Designing a nanobody against SepF

The starting design is a nanobody modelled against the cell division protein SepF from Acholeplasmataceae, with its CDR3 loop lying along a target strand. Every structure and binding outcome here is a computer prediction, and none has been measured.

Target sequence: MARKGFKFTEYKDLTGKQKKKSRSLLTSYDRMKYYTVSYGTEAEIFDIANFVLSGRPVLANFNDIPSKEANQMLSFLAGVVYATEGEICQISDTLFLFARKEEYEDGSLYQYIQDTK

Starting nanobody: QVQLQESGGGLVQPGGSLRLSCAASGSISSIEFMGWYRQAPGKQREQVATINADGDTKYADSVKGRFTISRDNAKNTVYLQMNSLKPEDTAVYYCNALDVISPVLRRLSWGQGTQVTVSS

Modelled complex:
């Protein structure tokens, strides 16, 4: 089951010492890869999957390919993300965030989704 | 897919109040959060207030103490009570929602916006 509701408060809940530790470690948002899908190829599917499986969230833009190819990629990537107990967040018609469960735990990805920037 | 409709905007004098509503309809499954955002002319859209399914809220510093977000879960509706309005609150106010589509998929949806104008 996905997380019960959105966690707002990663930095608000941190003490000064916890904030120093957080800054010395990259957040999931800091490690996020922006990926423009150009052709809808199997190689691009594996690129995105490998980033996700290595612990890098992927913000993928499907604007440049037809919806049929995008949906095929999404079906494969949904399986990958599901196996990690992760989530896919559709931010717009063509912009999708892929990440494992672990990458959502520091709250930085949810803060990004909430800020919509 | 969720559809969002804002209402309650308008023209108000400084110090006045408005109550915005955002109703979610359509194929609604489960909503993880809803929020209010605003965009003034020539500026980037900014978060105003959000509320999650547990009732946890978050506010922009510029509206704390003046604005209150609340949710009626039975109606899938979020409200923004705006008190002590200032000219700098003038903006188009947008509602959004993060809808749970499946165990793995979430979808962010936006409303069309409602204008709030604060002028003497």
């Amino acid at each position: 089951m996905a997380r019960k509701g959105f966690k707002f408060t990663e930095y608000k809940d941190l003490t000064g010492k916890q904030k120093k530790k957080s800054r010395s470690l990259l957040t999931s948002y800091d490690r996020m890869k922006y990926y423009t899908v150009s052709y809808g190829t199997e190689a691009e599917i594996f690129d995105i999957a490998n980033f996700v499986l290595s612990g890098r969230p992927v913000l993928a833009n499907f604007n440049d390919i037809p919806s049929k190819e995008a949906n095929q990629m999404l079906s494969f990537l949904a399986g990958v993300v599901y196996a990690t107990e992760g989530e896919i967040c559709q931010i717009s018609d063509t912009l999708f965030l892929f990440a494992r469960k672990e990458e959502y735990e520091d709250g930085s990805l949810y803060q990004y989704i909430q800020d919509t920037k | 897919q969720v559809q969002l409709q804002e209402s309650g905007g308008g023209l108000v004098q400084p110090g006045g109040s408005l109550r915005l509503s955002c109703a979610a309809s359509g194929s609604i499954s489960s909503i993880e959060f809803m929020g209010w955002y605003r965009q003034a002319p020539g500026k980037q859209r900014e978060q105003v207030a959000t509320i999650n399914a547990d009732g946890d809220t978050k506010y922009a510093d510029s509206v704390k103490g003046r604005f209150t977000i609340s949710r009626d879960n039975a109606k899938n509706t979020v409200y923004l009570q705006m008190n002590s309005l200032k000219p700098e609150d003038t903006a188009v106010y947008y509602c959004n929602a993060l809808d749970v589509i499946s165990p793995v998929l979430r979808r962010l949806s936006w409303g069309q916006g409602t204008q709030v104008t604060v002028s003497s």

Numbering is sequential along each chain, with no antibody scheme. Binder Val104, Arg106 and Leu108 make backbone hydrogen bonds with target Ile88 and Gln90, and Arg106 forms a salt bridge with target Glu87. Binder Phe33 and Tyr37 meet a helix at target Gln114, while binder Thr50 and Asn52 rest against target Phe8. All swaps are in the binder.

1. Problem: Is binding enhanced by the V104L, R106K mutant? Solution: Yes, it is predicted to be enhanced, and this becomes the running best. Leu104 keeps valine's contacts with target Val81, Tyr82 and Ile88 and also reaches Ala78, plausibly filling this hydrophobic patch better. Lys106 retains the salt bridge and trades contact with target Cys89 for a hydrogen bond to target Tyr110. Either swap could be responsible.

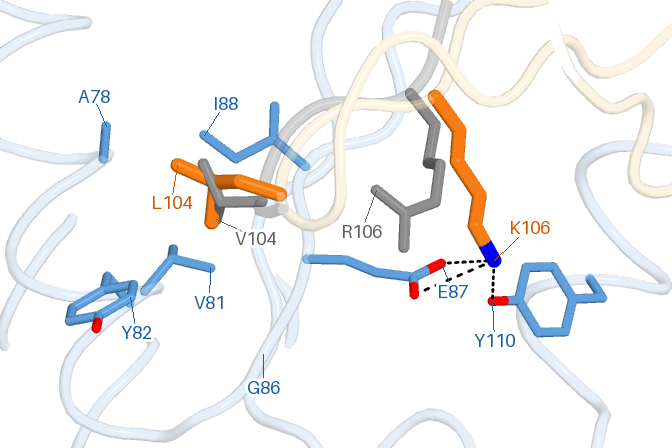
V104L and R106K near target Ala78, Tyr82, Glu87 and Tyr110, with old side chains gray, new ones orange and target residues blue. Dashes in these pictures mark polar contacts in a single prediction; the description keeps to bonds found in a majority of the models.

2. Problem: How is binding affected by F33R with K106R? Solution: Very negatively, in the prediction. The mutant has no reliable placement on the target. Arginine at 106 was tolerated at the start, so suspicion falls on replacing the Phe33 ring beside target Gln114 with a charge, or on the combination.

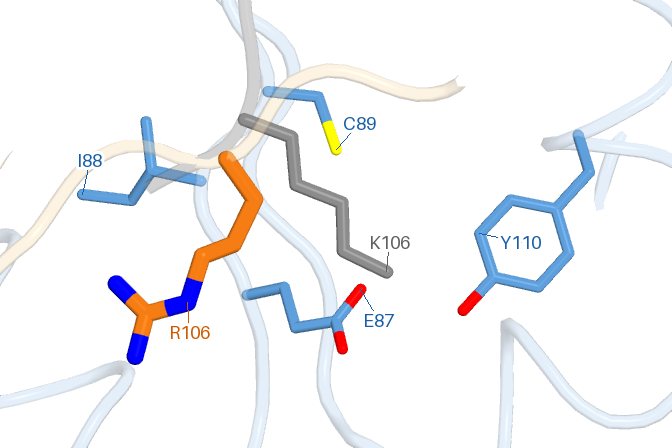
K106R beside target Glu87, Cys89 and Tyr110.

3. Problem: Do L104D and R107H sacrifice binding strength? Solution: Yes, much predicted strength is sacrificed, and no convincing complex forms. Aspartate would bring a charge into the hydrophobic patch around Leu104, which is probably costly. Histidine may also lose the hydrogen bond from Arg107 to target Gln90.

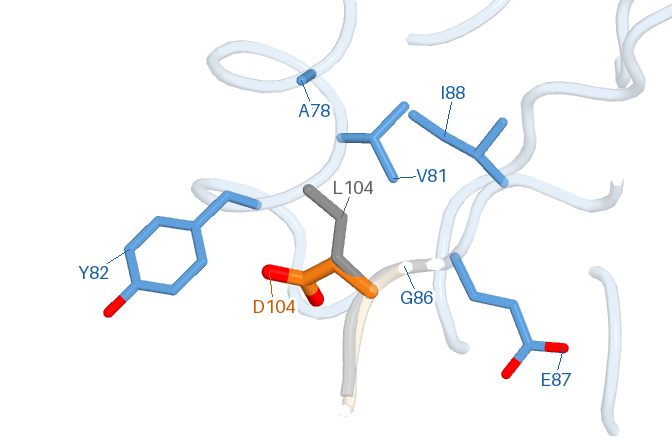
L104D laid onto the earlier pose, among target Ala78, Val81, Tyr82 and Ile88.

4. Problem: What is your verdict on K58Q with L105F: a help, a hindrance or neither? Solution: A predicted help, and both swaps carry forward. In CDR2, Gln58 hydrogen-bonds to target Gln111 as lysine did. Where Leu105 touched target Ile88, the larger Phe105 also reaches target Gln90 and Phe96. That added packing may contribute, though it is not tested alone.

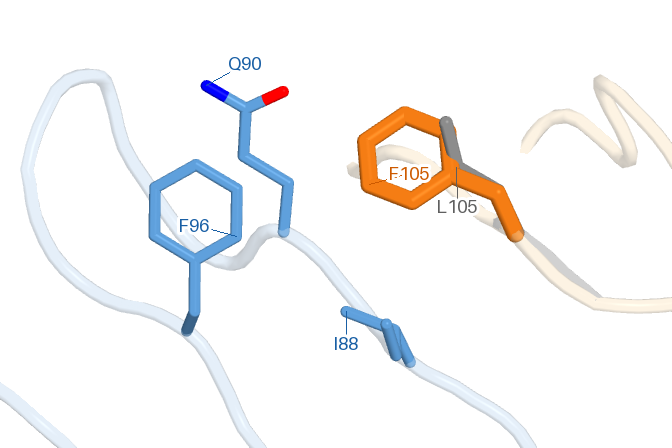
L105F near target Ile88, Gln90 and Phe96, with the old binder laid onto the new pose.

5. Problem: Is binding enhanced by the N52T, D54G mutant? Solution: Yes, modelled binding is enhanced, giving a new running best. In CDR2, Asn52 lay against target Phe8 and Asp54 formed a salt bridge with target Lys7. Neither replacement holds a lasting contact, although binder Leu108 now meets target Thr116. The contacts do not readily explain the gain.

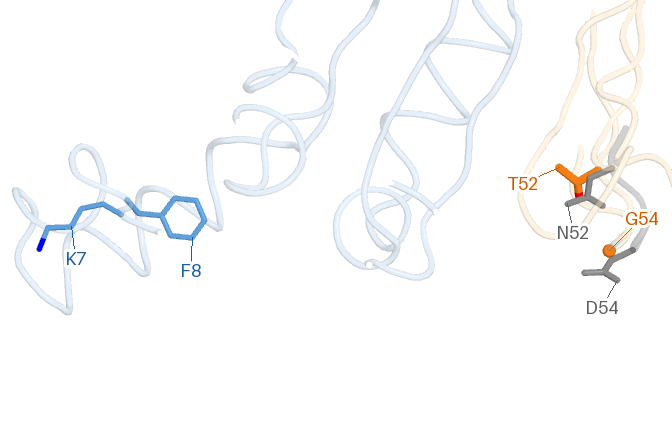
N52T and D54G beside target Lys7 and Phe8.

6. Problem: How is binding affected by F33P with P103M? Solution: Very negatively, as computed, leaving no dependable pose. In CDR1, Phe33 covered target Ile113 and Gln114, whereas Pro103 in CDR3 only grazed target Gly86 and Glu87. Proline at 33 removes the aromatic ring and may distort the backbone, but the methionine could also matter.

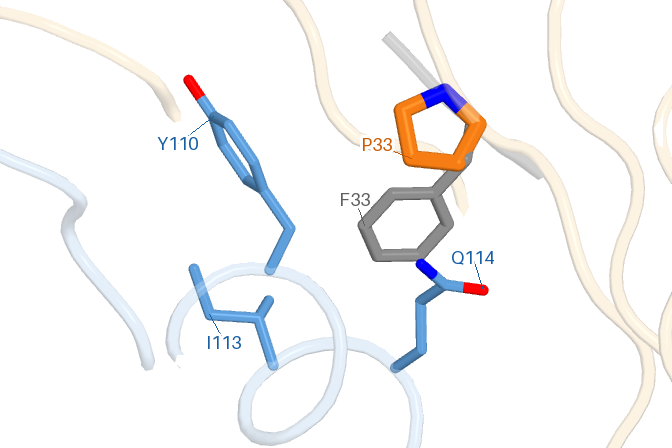
F33P laid onto the earlier pose, near target Tyr110, Ile113 and Gln114.

7. Problem: Do E32D, P103R and R107K sacrifice binding strength? Solution: No, predicted strength improves, and all three join the running best. Arg103 reaches target Tyr82 and Glu85 and hydrogen-bonds to the latter's backbone, which proline could not do. Asp32, like glutamate, only brushes target Tyr110. Lys107 still touches target Gln90 but loses its hydrogen bond, and binder Phe105 lets go of target Gln90 and Phe96. The new arginine contacts plausibly outweigh these losses, though no swap is isolated.

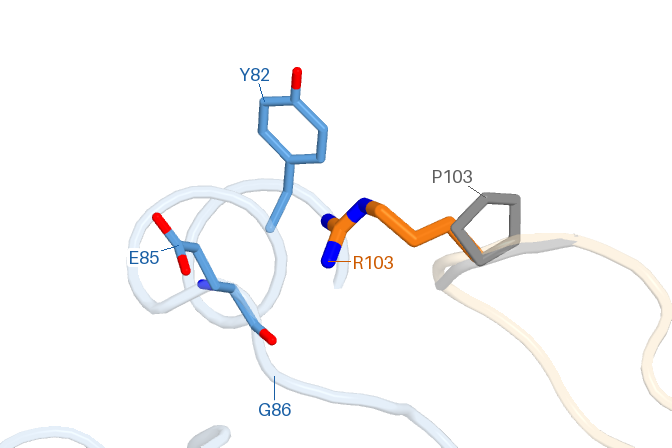
P103R beside target Tyr82, Glu85 and Gly86.

8. Problem: Are R103H and K106I a help, a hindrance or neither? Solution: A large predicted hindrance, with no trustworthy docking. Isoleucine cannot reproduce the bonds from Lys106 to target Glu87 and Tyr110, and histidine lacks the reach of Arg103. Removing both positive charges beside an acidic stretch is a likely cause.

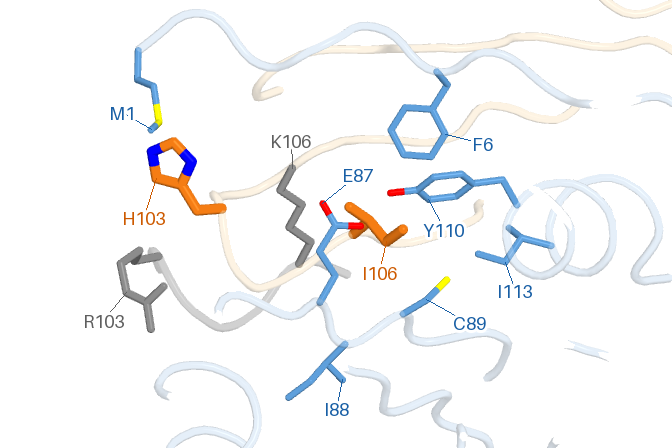
R103H and K106I with target Glu87, Ile88, Cys89 and Tyr110.

9. Problem: Is binding enhanced by the R103I, F105L mutant? Solution: No, predicted binding is greatly diminished, and the binder's position becomes uncertain. Isoleucine cannot donate arginine's hydrogen bond to target Glu85, and leucine offers target Ile88 a smaller side chain. Yet earlier designs docked with Leu105 and without Arg103, so these contacts explain the drop only partly.

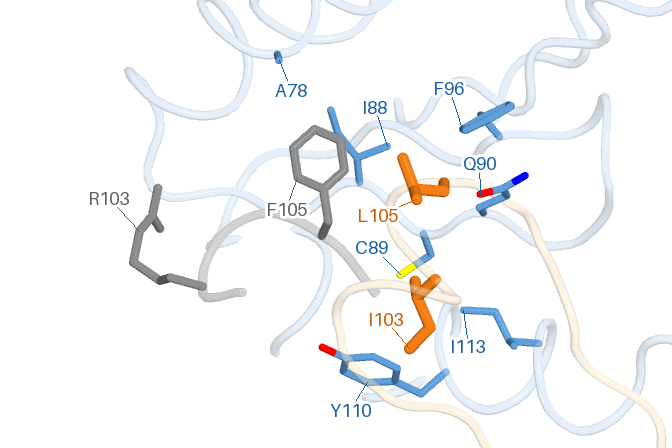
R103I and F105L laid onto the earlier pose, with target Ile88, Gln90 and Phe96.

10. Problem: How is binding affected by F105P with L108S? Solution: Very negatively, according to the model, which finds no credible complex. Phe105 lay on target Ile88, and Leu108 on target Ile91 and Ile113. Proline may disrupt the backbone pairing of CDR3, while small, polar serine would give up hydrophobic packing.

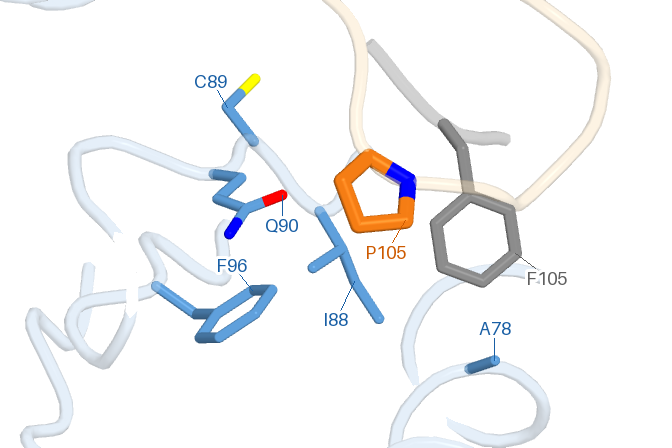
F105P near target Ile88, Gln90 and Phe96.

11. Problem: Do L98Y and L104M sacrifice binding strength? Solution: Yes, expected strength falls sharply, and no clear pose emerges. Leu98 in CDR3 sat against target Tyr110, where tyrosine may be too bulky. Methionine is hydrophobic but flexible, and may fit the patch at target Ala78 and Val81 less snugly than Leu104. The effects cannot be separated.

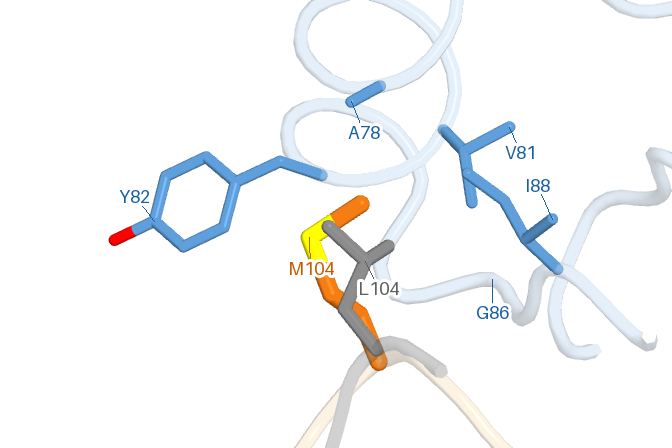
L104M among target Ala78, Val81, Tyr82 and Ile88.

12. Problem: What is your verdict on Q58K, K106R and K107R: help, hindrance or neither? Solution: A predicted hindrance. All three restore starting residues. Arg107 regains its hydrogen bond to target Gln90, but Lys58 now only skims target Gln111, and Arg106 keeps the salt bridge without bonding to target Tyr110. The lost hydrogen bonds may outweigh the recovered one.

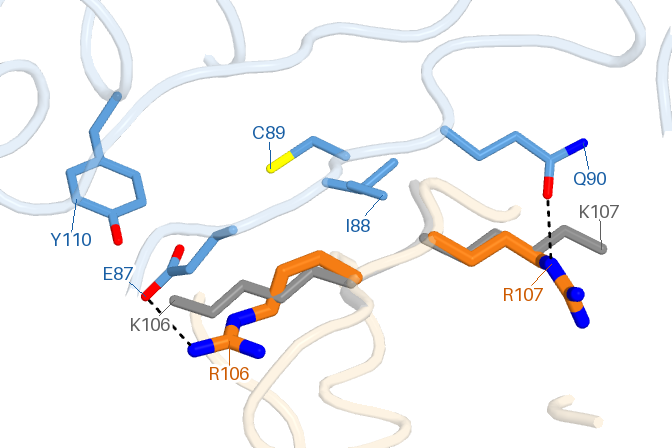
K106R and K107R beside target Glu87, Gln90 and Tyr110.

13. Problem: Is binding enhanced by the F33I, K107R mutant? Solution: No, computed binding is much diminished. Ile33 touches target Gln114 but misses Ile113, and Arg107 trades packing for a hydrogen bond at target Gln90. Binder Thr50 and Gln58 lose their hydrogen bonds to target Gln114 and Gln111, while binder Arg45 and Asn96 gain contacts with target Lys117 and Gln114. This suggests the helix sits less favorably without the ring.

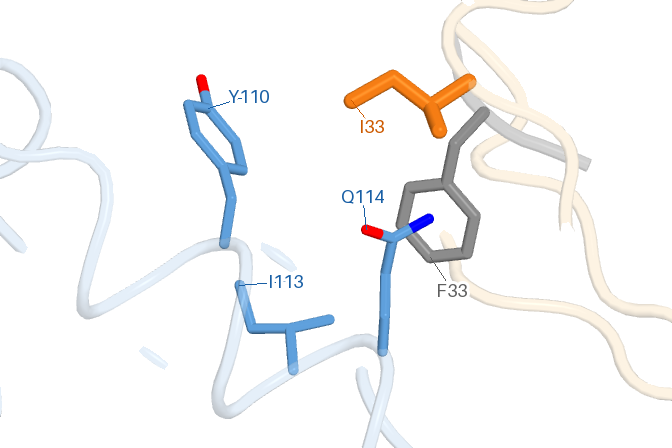
F33I beside target Tyr110, Ile113 and Gln114.

14. Problem: How is binding affected by R103K with K106S? Solution: Negatively, in the prediction. Lys103 keeps the charge but loses arginine's hold on target Tyr82 and Glu85. Ser106 preserves the backbone pairing but gives up the salt bridge and the bond to target Tyr110. Binder Asp32 now bonds to that tyrosine, apparently without making up the loss, and binder Leu98 and Leu108 lose some packing.

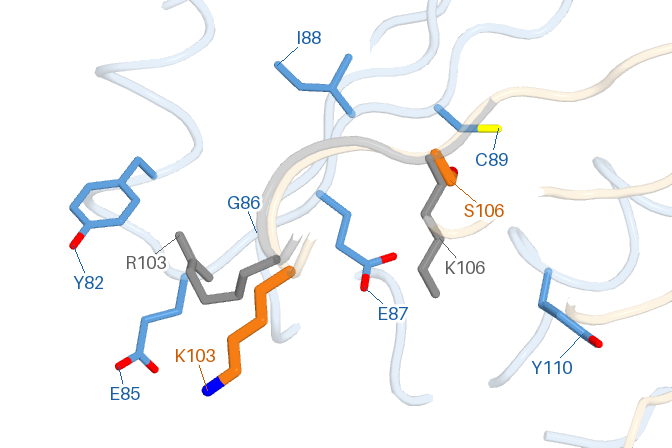
R103K and K106S near target Tyr82, Glu85, Glu87 and Tyr110.

15. Problem: Do F33R and Q58L sacrifice binding strength? Solution: Yes, modelled strength is sacrificed. Arg33 keeps contact with target Gln114 but exchanges target Ile113 for Tyr110, and the Leu58 side chain cannot hydrogen-bond to target Gln111. Binder Thr50 also loses its bond to target Gln114. New bonds from binder Met34 and Tyr37 to the same helix seem insufficient to compensate.

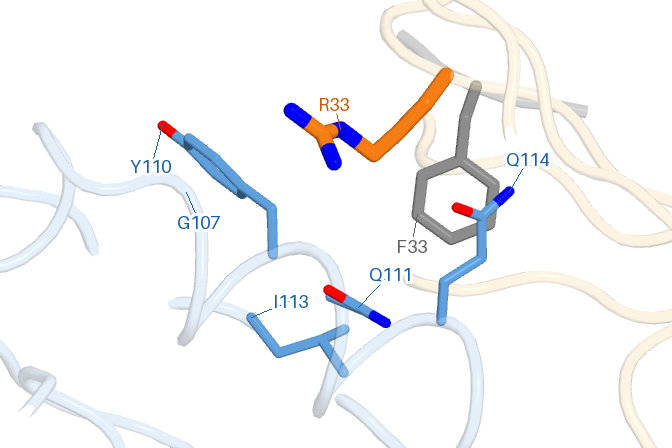
F33R near target Tyr110, Gln111, Ile113 and Gln114.

16. Problem: Would you call D32E with L98A a help, a hindrance or neither? Solution: A severe predicted hindrance, with no reliable pose. Asp32 hardly met the target, and glutamate was tolerated there earlier. The likelier cause is trimming Leu98 to alanine, which is probably too short to reach target Tyr110.

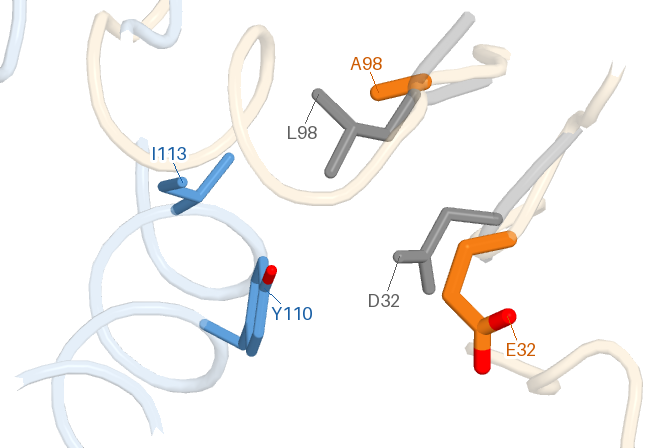
D32E and L98A laid onto the earlier pose, near target Tyr110 and Ile113.

17. Problem: Is binding enhanced by the D32Y, F33E, F105M mutant? Solution: No, it is predicted to be greatly diminished, and the complex cannot be placed with confidence. Glutamate would put a charge where Phe33 met target Ile113, a plausible penalty. Added bulk at 32, or methionine replacing the ring on target Ile88, may contribute too.

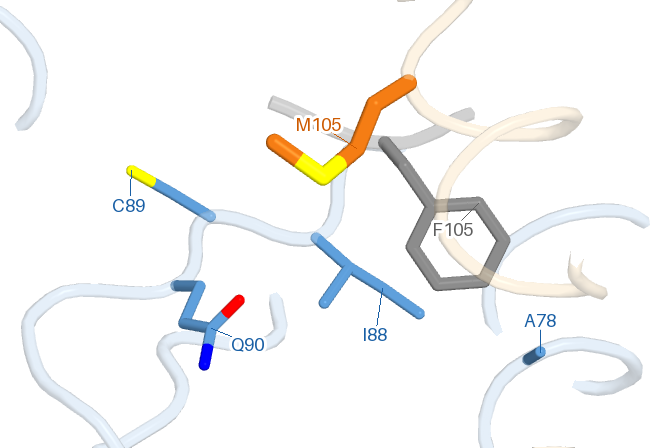
F105M near target Ala78, Ile88, Cys89 and Gln90.

The best design overall is mutant 7, which carries E32D, N52T, D54G, K58Q, P103R, V104L, L105F, R106K and R107K. Its predicted binding is far better than that of the starting design, and its interface is modelled with confidence.

Final nanobody: QVQLQESGGGLVQPGGSLRLSCAASGSISSIDFMGWYRQAPGKQREQVATITAGGDTQYADSVKGRFTISRDNAKNTVYLQMNSLKPEDTAVYYCNALDVISRLFKKLSWGQGTQVTVSS

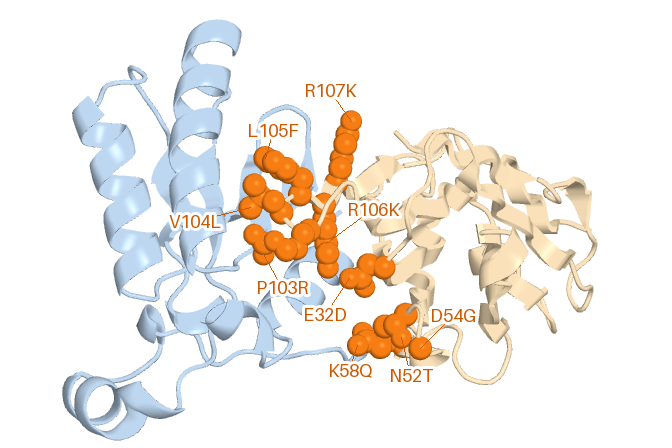
The whole final complex, with the target pale blue, the binder pale orange and side chains that differ from the start as orange spheres.

The predictions favor a CDR3 whose backbone at 104, 106 and 108 pairs with target Ile88 and Gln90. Hydrophobic side chains support it: Leu104 in the patch at target Ala78, Val81 and Tyr82, Phe105 on target Ile88, Leu108 on target Ile91 and Ile113, and Leu98 on target Tyr110. Long, positive side chains suit the acidic stretch, with Arg103 reaching the backbone of target Glu85 and Lys106 linking target Glu87 and Tyr110.

Along the helix, the predictions favor an aromatic Phe33 against target Ile113 and Gln114, with hydrogen bonds from binder Tyr37 and Thr50 to target Gln114 and from binder Gln58 to target Gln111. They disfavor replacing Phe33, resizing Leu98, and placing a charge at 104, proline at 105, an uncharged residue at 106 or a small polar one at 108. Because every mutant combines swaps, each single-position preference remains an inference.